The target is a blue (type 1) copper domain-containing protein from Burkholderiales, possibly one domain of it: MRFDPPDLTVARGDHVVWINKDLFPHTATSDAKAFDSRDIAPDASWSHVVRETGRYMYSCTLHPTMHAVLNVR

The starting binder is an antibody Fv with heavy and light variable domains: VH: QVQLVQSGAEVKKPGASVKVSCKASGYTSTTYYIHWVRQAPGQGLEWMGYIRFYSGETNYHQNFKDRVTMTRDTSISTAYMELSRLRSDDTAVYYCARSTSMFVSVGGFNPWGQGTTVTVSS VL: DIVMSQSPSSLSASVGDRVTITCKSSQSLSDSNGYHNFLAWYQQKPGKSPKLLIYWAIFRASGVPDRFSGSGSGTDFTLTISSLQPEDFATYYCQQFRNGYTFGQGTKLEIK

Here is the predicted structure of the unmutated complex.
């Protein structure tokens, strides 16, 4: 189980969509509390827009070994 | 800002092969897909396949799977599409285009290369 | 393949007009909770590569003017240009990415 890609770079204002392709729920939850998808059910999705530049570490709170980074430029 | 720069126009005879390159310039992530899309004169867009640039994993449309090979060289940020056993109806502009992963995605193909005209004539 | 059908094939319109272009898919393009649809819209001018206008059916790409909007869900989608400008005369394509990748046949928009 992992986020793919584990390191994504986007522009400010881009809508980023997380799609759960696993058979169990996941979250996309920022370490700094900048975003939190809550549960994303299998074959469901969630989207978010980051309006400030930065490097946003996030994880799945249900599977804490799942980590990724969203770089916003 | 990422740009995709493609190799120049090609003129080929039926039965030959063509290999088109697509080089990413600017800052790029290694976690993206390069798609190949062609457009015959006066016609619409036809998706041929993709290569997942980092892994080299490919997925070809049924119509091309026996004639197309997509590769990449990660050291020079370049993807390649080779089409063999060319026919006159392979005459088209061939585009490369980038997408992100299907799992965490901004969606759509962006950017596109400038296109490579391939003319197949006897 | 999921078949994408655009209509109309072509249309003529005047600067300032509101224009709608439709795209229908042979299968639903939505995710299981209905939040996002796997559809994009592109603009292509003669001799140029396509340019992404709309992604996930409704989101404008960076640098795309506010007069362009996408709507719809499931199998029925619409691209709207709220007030047509001279630079909007182009061919427009929808594209699904739910299962494989297919484009609509295109809609040519001409100035009247």
């Amino acid at each position: 189980m992992r986020f793919d890609p584990p390191d994504l770079t986007v522009a400010r204002g881009d809508h980023v969509v997380w799609i759960n392709k696993d058979l169990f729920p996941h979250t996309a939850t920022s370490d700094a509390k900048a975003f939190d998808s809550r549960d994303i059910a299998p074959d469901a999705s969630w989207s978010h827009v980051v309006r400030e530049t930065g490097r946003y570490m996030y994880s799945c709170t249900l599977h804490p070994t799942m980590h990724a980074v969203l770089n916003v430029r | 800002q990422v740009q995709l720069v493609q190799s120049g126009a090609e003129v080929k005879k039926p039965g030959a092969s063509v290999k088109v390159s697509c080089k990413a310039s600017g800052y790029t992530s290694t976690t993206y897909y390069i798609h190949w899309v062609r457009q015959a004169p006066g016609q619409g867009l036809e998706w041929m396949g993709y290569i997942r640039f980092y892994s080299g994993e490919t997925n070809y449309h049924q119509n091309f799977k026996d004639r197309v090979t997509m590769t990449r060289d990660t050291s020079i940020s370049t993807a390649y599409m080779e089409l063999s056993r060319l026919r006159s109806d392979d005459t088209a502009v061939y585009y490369c285009a980038r997408s992100t992963s299907m799992f965490v995605s901004v969606g759509g193909f962006n950017p596109w290369g400038q296109g490579t005209t391939v003319t197949v004539s006897s | 393949d999921i078949v994408m059908s655009q209509s109309p094939s072509s249309l003529s319109a005047s600067v300032g007009d509101r224009v709608t272009i439709t795209c229908k898919s042979s299968q639903s393009l939505s995710d299981s909770n209905g939040y996002h649809n796997f559809l994009a819209w592109y603009q292509q001018k003669p001799g140029k590569s396509p340019k992404l206008l709309i992604y996930w059916a409704i989101f404008r790409a960076s640098g795309v003017p506010d007069r362009f909007s996408g709507s719809g869900s499931g199998t029925d989608f619409t691209l709207t240009i709220s007030s047509l400008q001279p630079e909007d005369f182009a061919t427009y394509y929808c594209q699904q990415f739910r299962n494989g990748y297919t484009f609509g046949q295109g809609t040519k928009l001409e100035i009247k």

Numbering runs sequentially along each chain, without an antibody scheme. The site consists of β-strands and their adjoining loops. Heavy CDR3 lies along target D4 to V10 and V17 to K21, light CDR1 meets target P42 to S47, and light CDR2 faces target H15, V17 and I19.

All structures and binding effects described here are computed, and none is measured. Each design is made from, and compared with, the incumbent: the best design so far, initially the starting binder.

## Design 1

Carrying heavy F103L and light Y35Q, the binder forms a predicted interaction that roughly matches the incumbent's. In heavy CDR3, leucine keeps phenylalanine's packing against target D4 and K21 and its backbone hydrogen bond with target I19. Light position 35, in CDR1, only grazes target S45 with either side chain. Neither substitution is kept.

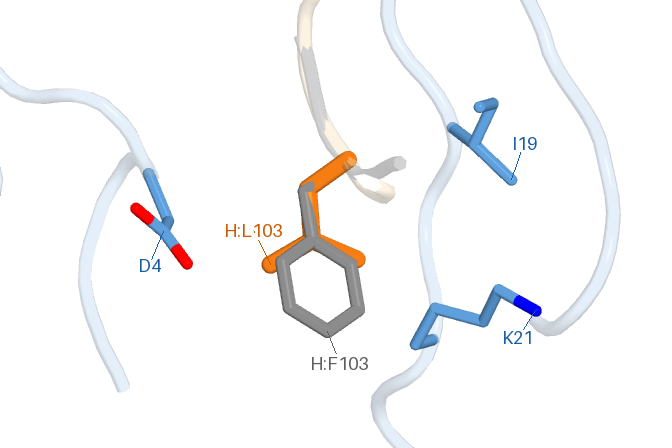
Heavy F103L beside target D4, I19 and K21, with the old side chain gray, the new one orange and target residues blue. Dashes in these pictures mark polar contacts in a single prediction; the description keeps to bonds found in a majority of the models.

## Design 2

With heavy F103M, heavy V106T and light F59W in place, predicted binding rises. The flexible methionine leaves target K21 for R2 and F3 while staying against D4. Heavy T106 loses valine's packing against target V10. In light CDR2, tryptophan still rests on target H15, adds a hydrogen bond that phenylalanine cannot make, and reaches target V17. The contributions cannot be separated here, and all three substitutions enter the new incumbent.

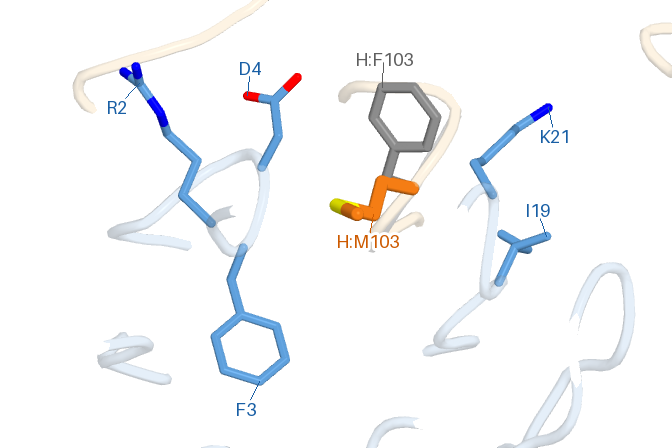
Heavy F103M with target R2, F3, D4, I19 and K21.

## Design 3

Versus the incumbent, the heavy S29Y variant is predicted to bind about equally well. This CDR1 serine only brushes target D7, L8 and T9, and tyrosine makes no lasting contact, so there was probably little to lose. The incumbent stays.

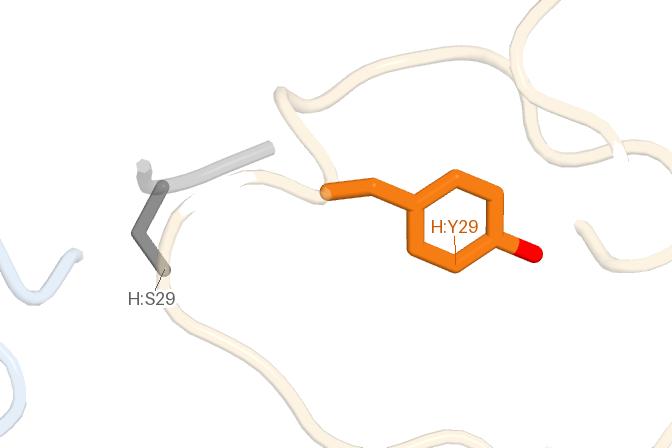
Heavy S29Y, with the old binder overlaid on the new pose and no target residue close enough to draw.

## Design 4

Carrying heavy M103F, heavy S105T and light W59F, the binder forms a weaker modelled interaction than the incumbent. The restored phenylalanines give up packing against target R2, F3 and V17, plus the hydrogen bond to target H15. Heavy T105 keeps serine's backbone bond with target V17. The reversions therefore look the likelier cause, though none of the three is isolated or kept.

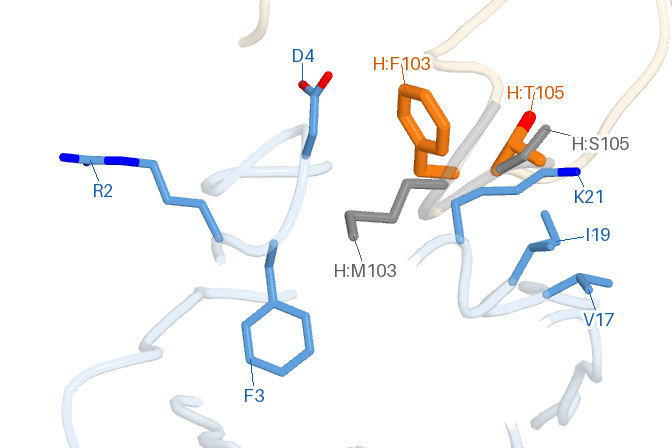
Heavy M103F and S105T with target R2, F3, D4, V17, I19 and K21.

## Design 5

With light W59D in place, computed binding falls sharply. Aspartate still touches and hydrogen-bonds to target H15 but no longer reaches target V17, and nearby light W56 loses its packing against target I19. A small, charged group is probably a poor substitute for a broad ring on this partly nonpolar surface. Tryptophan stays.

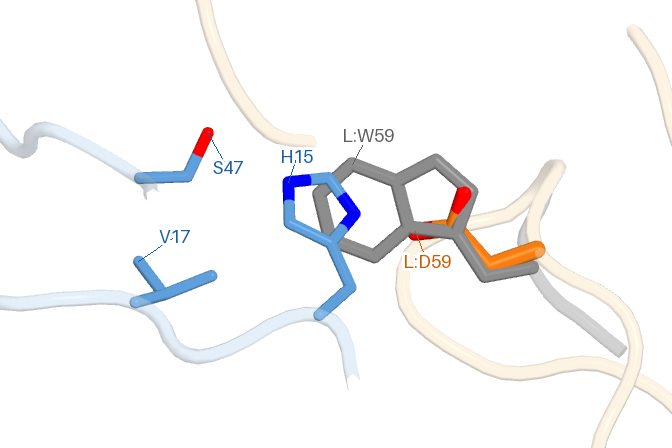
Light W59D with target H15, V17 and S47.

## Design 6

Versus the incumbent, the variant with heavy S105V, light Y35K and light H36N is predicted to be much the weaker binder. Light H36 lies against target V17, S45, W46 and S47 and hydrogen-bonds to both serines, whereas asparagine retains only the bond to target S45. Heavy V105 loses the backbone bond with target V17, while light K35 remains peripheral. Damage to either anchor could explain the result, and the design is dropped.

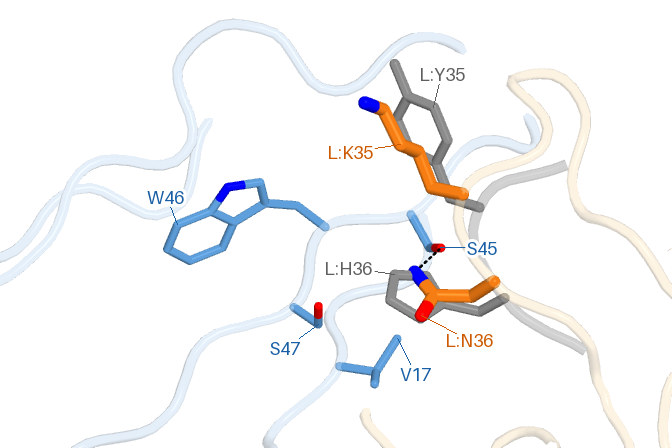
Light H36N and Y35K with target V17, S45, W46 and S47.

## Design 7

Carrying heavy Y33I and light S32K, one in each CDR1, the binder forms a stronger predicted interaction than the incumbent. Isoleucine gives up tyrosine's glancing contact with target D4. Lysine keeps the packing and backbone pairing with target D43 but loses serine's side-chain bond. Its charge may suit that acidic residue, although no salt bridge appears. Heavy S101 also shifts its hydrogen bond from the backbone to the side chain of target D4. Neither substitution can claim the gain alone, and both are carried forward.

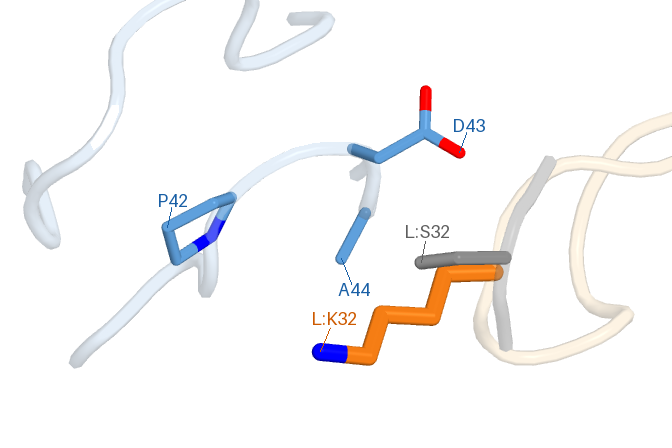
Light S32K with target P42, D43 and A44.

## Design 8

With light D31L in place, modelled binding rises. This CDR1 position trades hydrogen bonds to target S45 for packing against target D43 and A44. Light N33 gains a bond to the backbone of target P42, while light R98 loses its salt bridge with target D43. Nonpolar packing and the removal of a negative charge near that aspartate plausibly outweigh the polar losses. This becomes the incumbent.

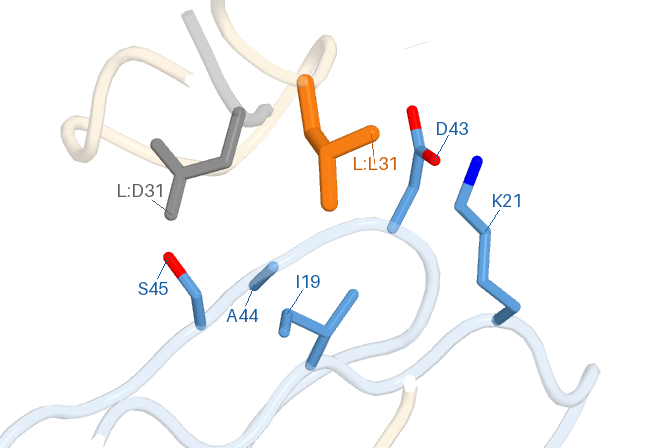
Light D31L with target I19, K21, D43, A44 and S45.

## Design 9

Versus the incumbent, the heavy V104H variant is expected to bind far more weakly. The CDR3 valine sits against target D4 and W18. Histidine keeps the backbone bond with target D4, touches target F3, P5, L8 and W18, and hydrogen-bonds to target P5 and Y58. These added contacts do not explain the drop, though burying a larger, polar ring may be costly. Valine stays.

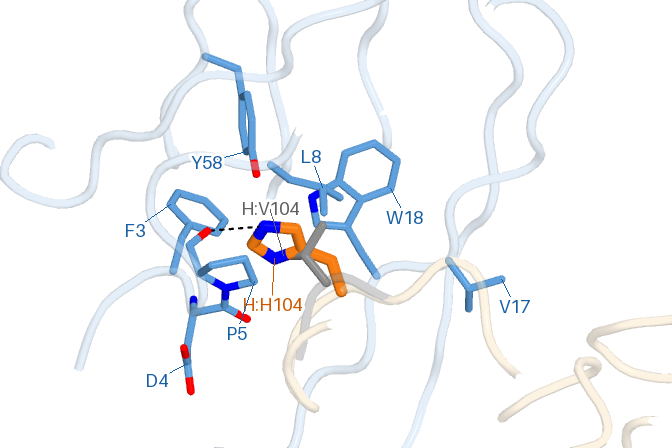
Heavy V104H with target F3, D4, P5, L8, W18 and Y58.

## Design 10

Carrying heavy T30F, the binder forms a computed interaction about equal to the incumbent's. The CDR1 threonine rests on target D7 and L8, while phenylalanine finds no stable partner. That packing appears dispensable, and the incumbent is unchanged.

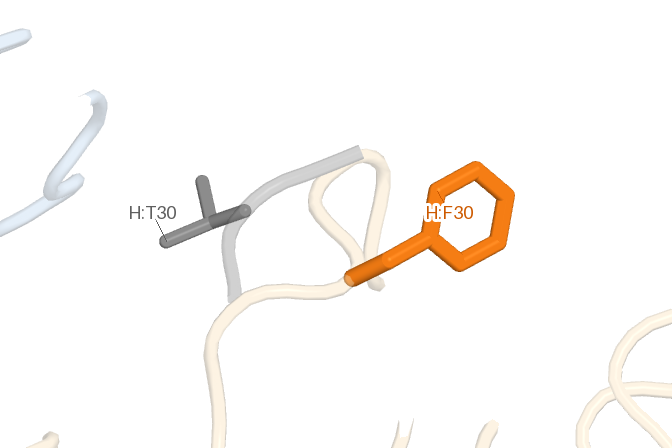
Heavy T30F, with the old binder overlaid on the new pose and no target residue near enough to show.

## Design 11

With light Y35N in place, predicted binding stays about level. Both side chains merely skim target S45, which suggests that the ring contributes little. The substitution is not adopted.

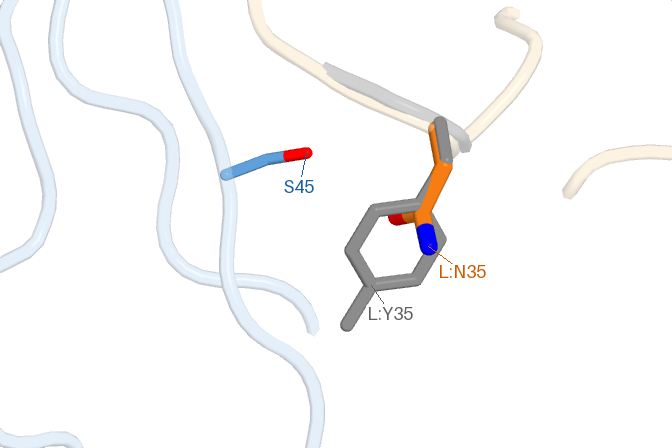
Light Y35N beside target S45.

## Design 12

Versus the incumbent, the heavy V104L variant is modelled as a much weaker binder. Leucine preserves the backbone bond with target D4 and contact with target W18, but exchanges packing on target D4 for P5, L8 and V16. Since leucine is nonpolar, size or shape is a likelier problem than polarity alone, an inference that also fits histidine. Valine is retained.

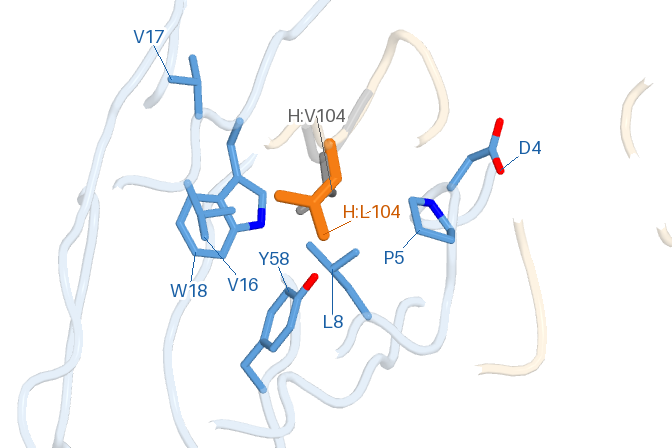
Heavy V104L with target D4, P5, L8, V16 and W18.

## Design 13

Carrying heavy T100I and light N33Y, the binder forms a weaker predicted interaction than the incumbent. In heavy CDR3, isoleucine stays against target L8 and adds target P5. In light CDR1, tyrosine adds packing against target D43 but loses asparagine's hydrogen bond to the backbone of target P42. That loss may outweigh the extra packing, although either substitution could be responsible. Neither is kept.

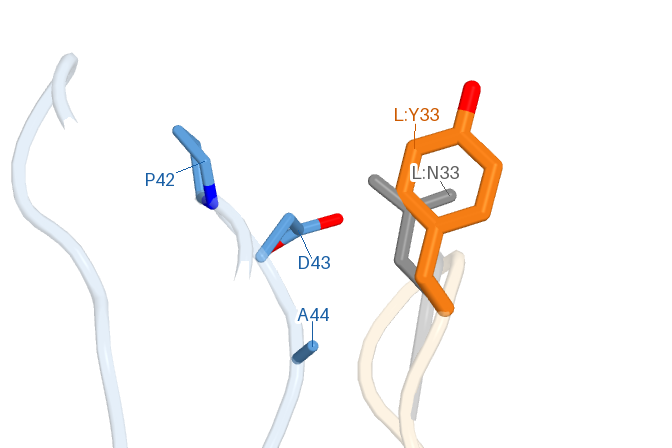
Light N33Y with target P42, D43 and A44.

## Design 14

With heavy V104D, heavy V106T's threonine changed to glutamine (T106Q) and light G34R in place, computed binding falls steeply. Heavy D104 loses valine's hold on target D4 and W18, perhaps because a carboxylate suits neither an acidic nor a nonpolar neighbor. Light R34 loses glycine's backbone bond with target D43. Heavy Q106 gains a hydrogen bond to target D14, but both loops have lost an attachment, and the incumbent stands.

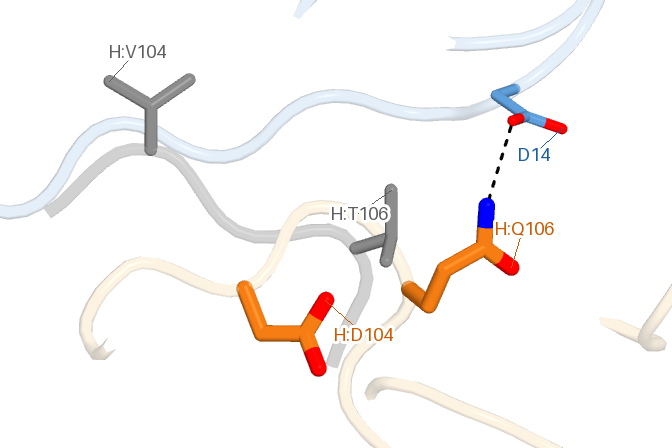
Heavy V104D and T106Q with target D14, the old binder overlaid on the new pose.

## Design 15

Versus the incumbent, the variant with light G34D and Y55F is predicted to bind far more weakly. Aspartate touches target A44 and hydrogen-bonds to target S45, but loses the backbone pairing with target D43. At framework position 55, phenylalanine still lies against target H15 but lacks the hydroxyl that bonded to it. Either loss could matter, and both substitutions are discarded.

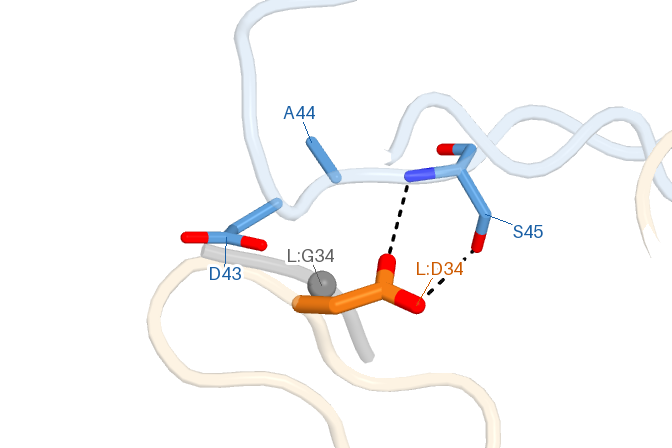
Light G34D with target D43, A44 and S45.

## Design 16

Carrying light H36Q, the binder forms a weaker modelled interaction than the incumbent. Glutamine keeps contact with target V17 and a hydrogen bond to target S47, but loses the bond to target S45 and the packing along target S45 to S47. Histidine stays, its flat ring apparently combining packing and hydrogen bonding better than an amide does.

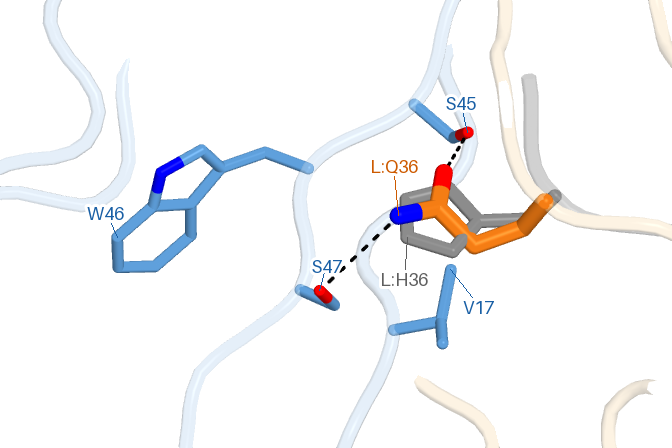
Light H36Q with target V17, S45, W46 and S47.

## Design 17

With light W59F in place, predicted binding falls. Phenylalanine touches target H15 but neither hydrogen-bonds to it nor reaches target V17. This isolated reversion supports a share for light position 59 in the outcomes of designs 2 and 4. Tryptophan is retained.

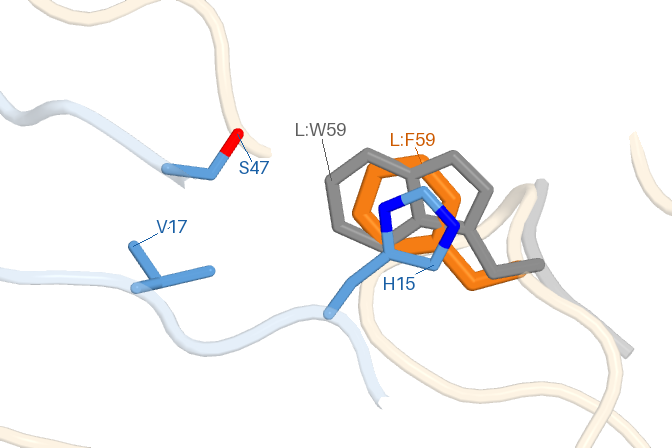
Light W59F with target H15, V17 and S47.

## Design 18

Versus the incumbent, the variant with light L31F and G34P is expected to be much the weaker binder. Phenylalanine extends leucine's packing to target I19 and K21. Proline, which lacks a backbone NH and restricts loop shape, loses glycine's bond with target D43. That is a plausible cause, though the larger ring may also contribute. Neither substitution is kept.

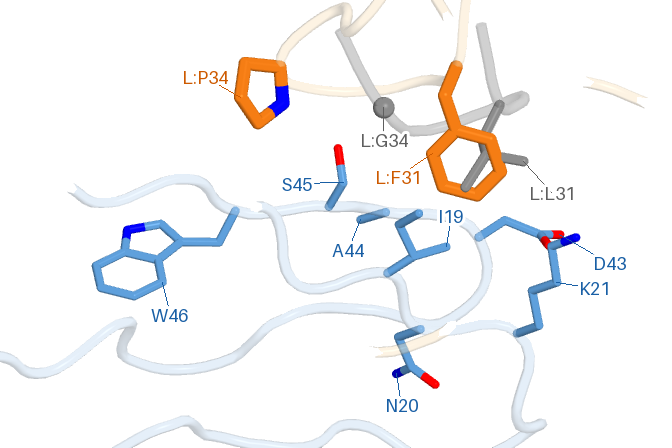
Light L31F and G34P with target I19 to K21 and D43 to W46.

## What the target wants

The best design overall is design 8, predicted to bind far better than the start, with a confidently modelled interface. It carries heavy Y33I, F103M and V106T, and light D31L, S32K and F59W.

Its sequence is: VH: QVQLVQSGAEVKKPGASVKVSCKASGYTSTTYIIHWVRQAPGQGLEWMGYIRFYSGETNYHQNFKDRVTMTRDTSISTAYMELSRLRSDDTAVYYCARSTSMMVSTGGFNPWGQGTTVTVSS VL: DIVMSQSPSSLSASVGDRVTITCKSSQSLSLKNGYHNFLAWYQQKPGKSPKLLIYWAIWRASGVPDRFSGSGSGTDFTLTISSLQPEDFATYYCQQFRNGYTFGQGTKLEIK

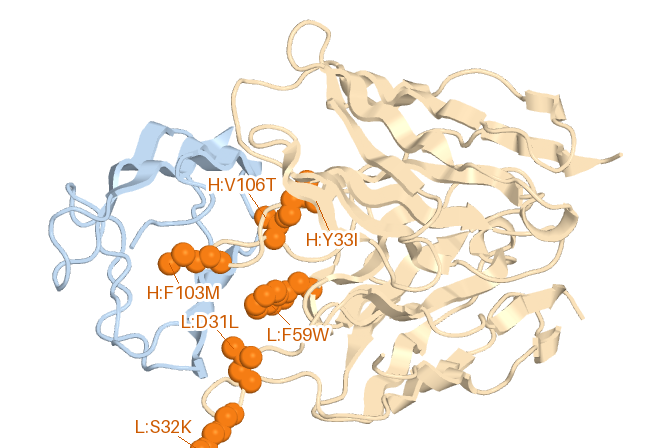
The whole final complex, with the target pale blue, the binder pale orange and side chains that differ from the start as orange spheres.

The predictions favor a heavy CDR3 whose positions 103 to 105 make backbone hydrogen bonds with target I19, D4 and V17. Heavy 104 does best as a compact valine against target W18. Heavy M103 and S105 belong to the best combination, although neither was varied alone.

On the light chain, they favor leucine over aspartate at 31 beside target D43, histidine at 36 along target S45 to S47, and tryptophan at 59 across target H15 and V17. Light K32, N33, G34 and Y55 also look worth keeping, on the evidence of combined substitutions only. Heavy 29 and 30 and light 35 tolerate the replacements tried, without predicted gain.

The predictions argue against larger or charged residues at heavy 104, smaller ones at light 59, amides at light 36, and changes that break backbone pairing with target V17 or D43. Extra contacts alone are a poor guide, since several designs touch more of this target and are still predicted to bind it less well.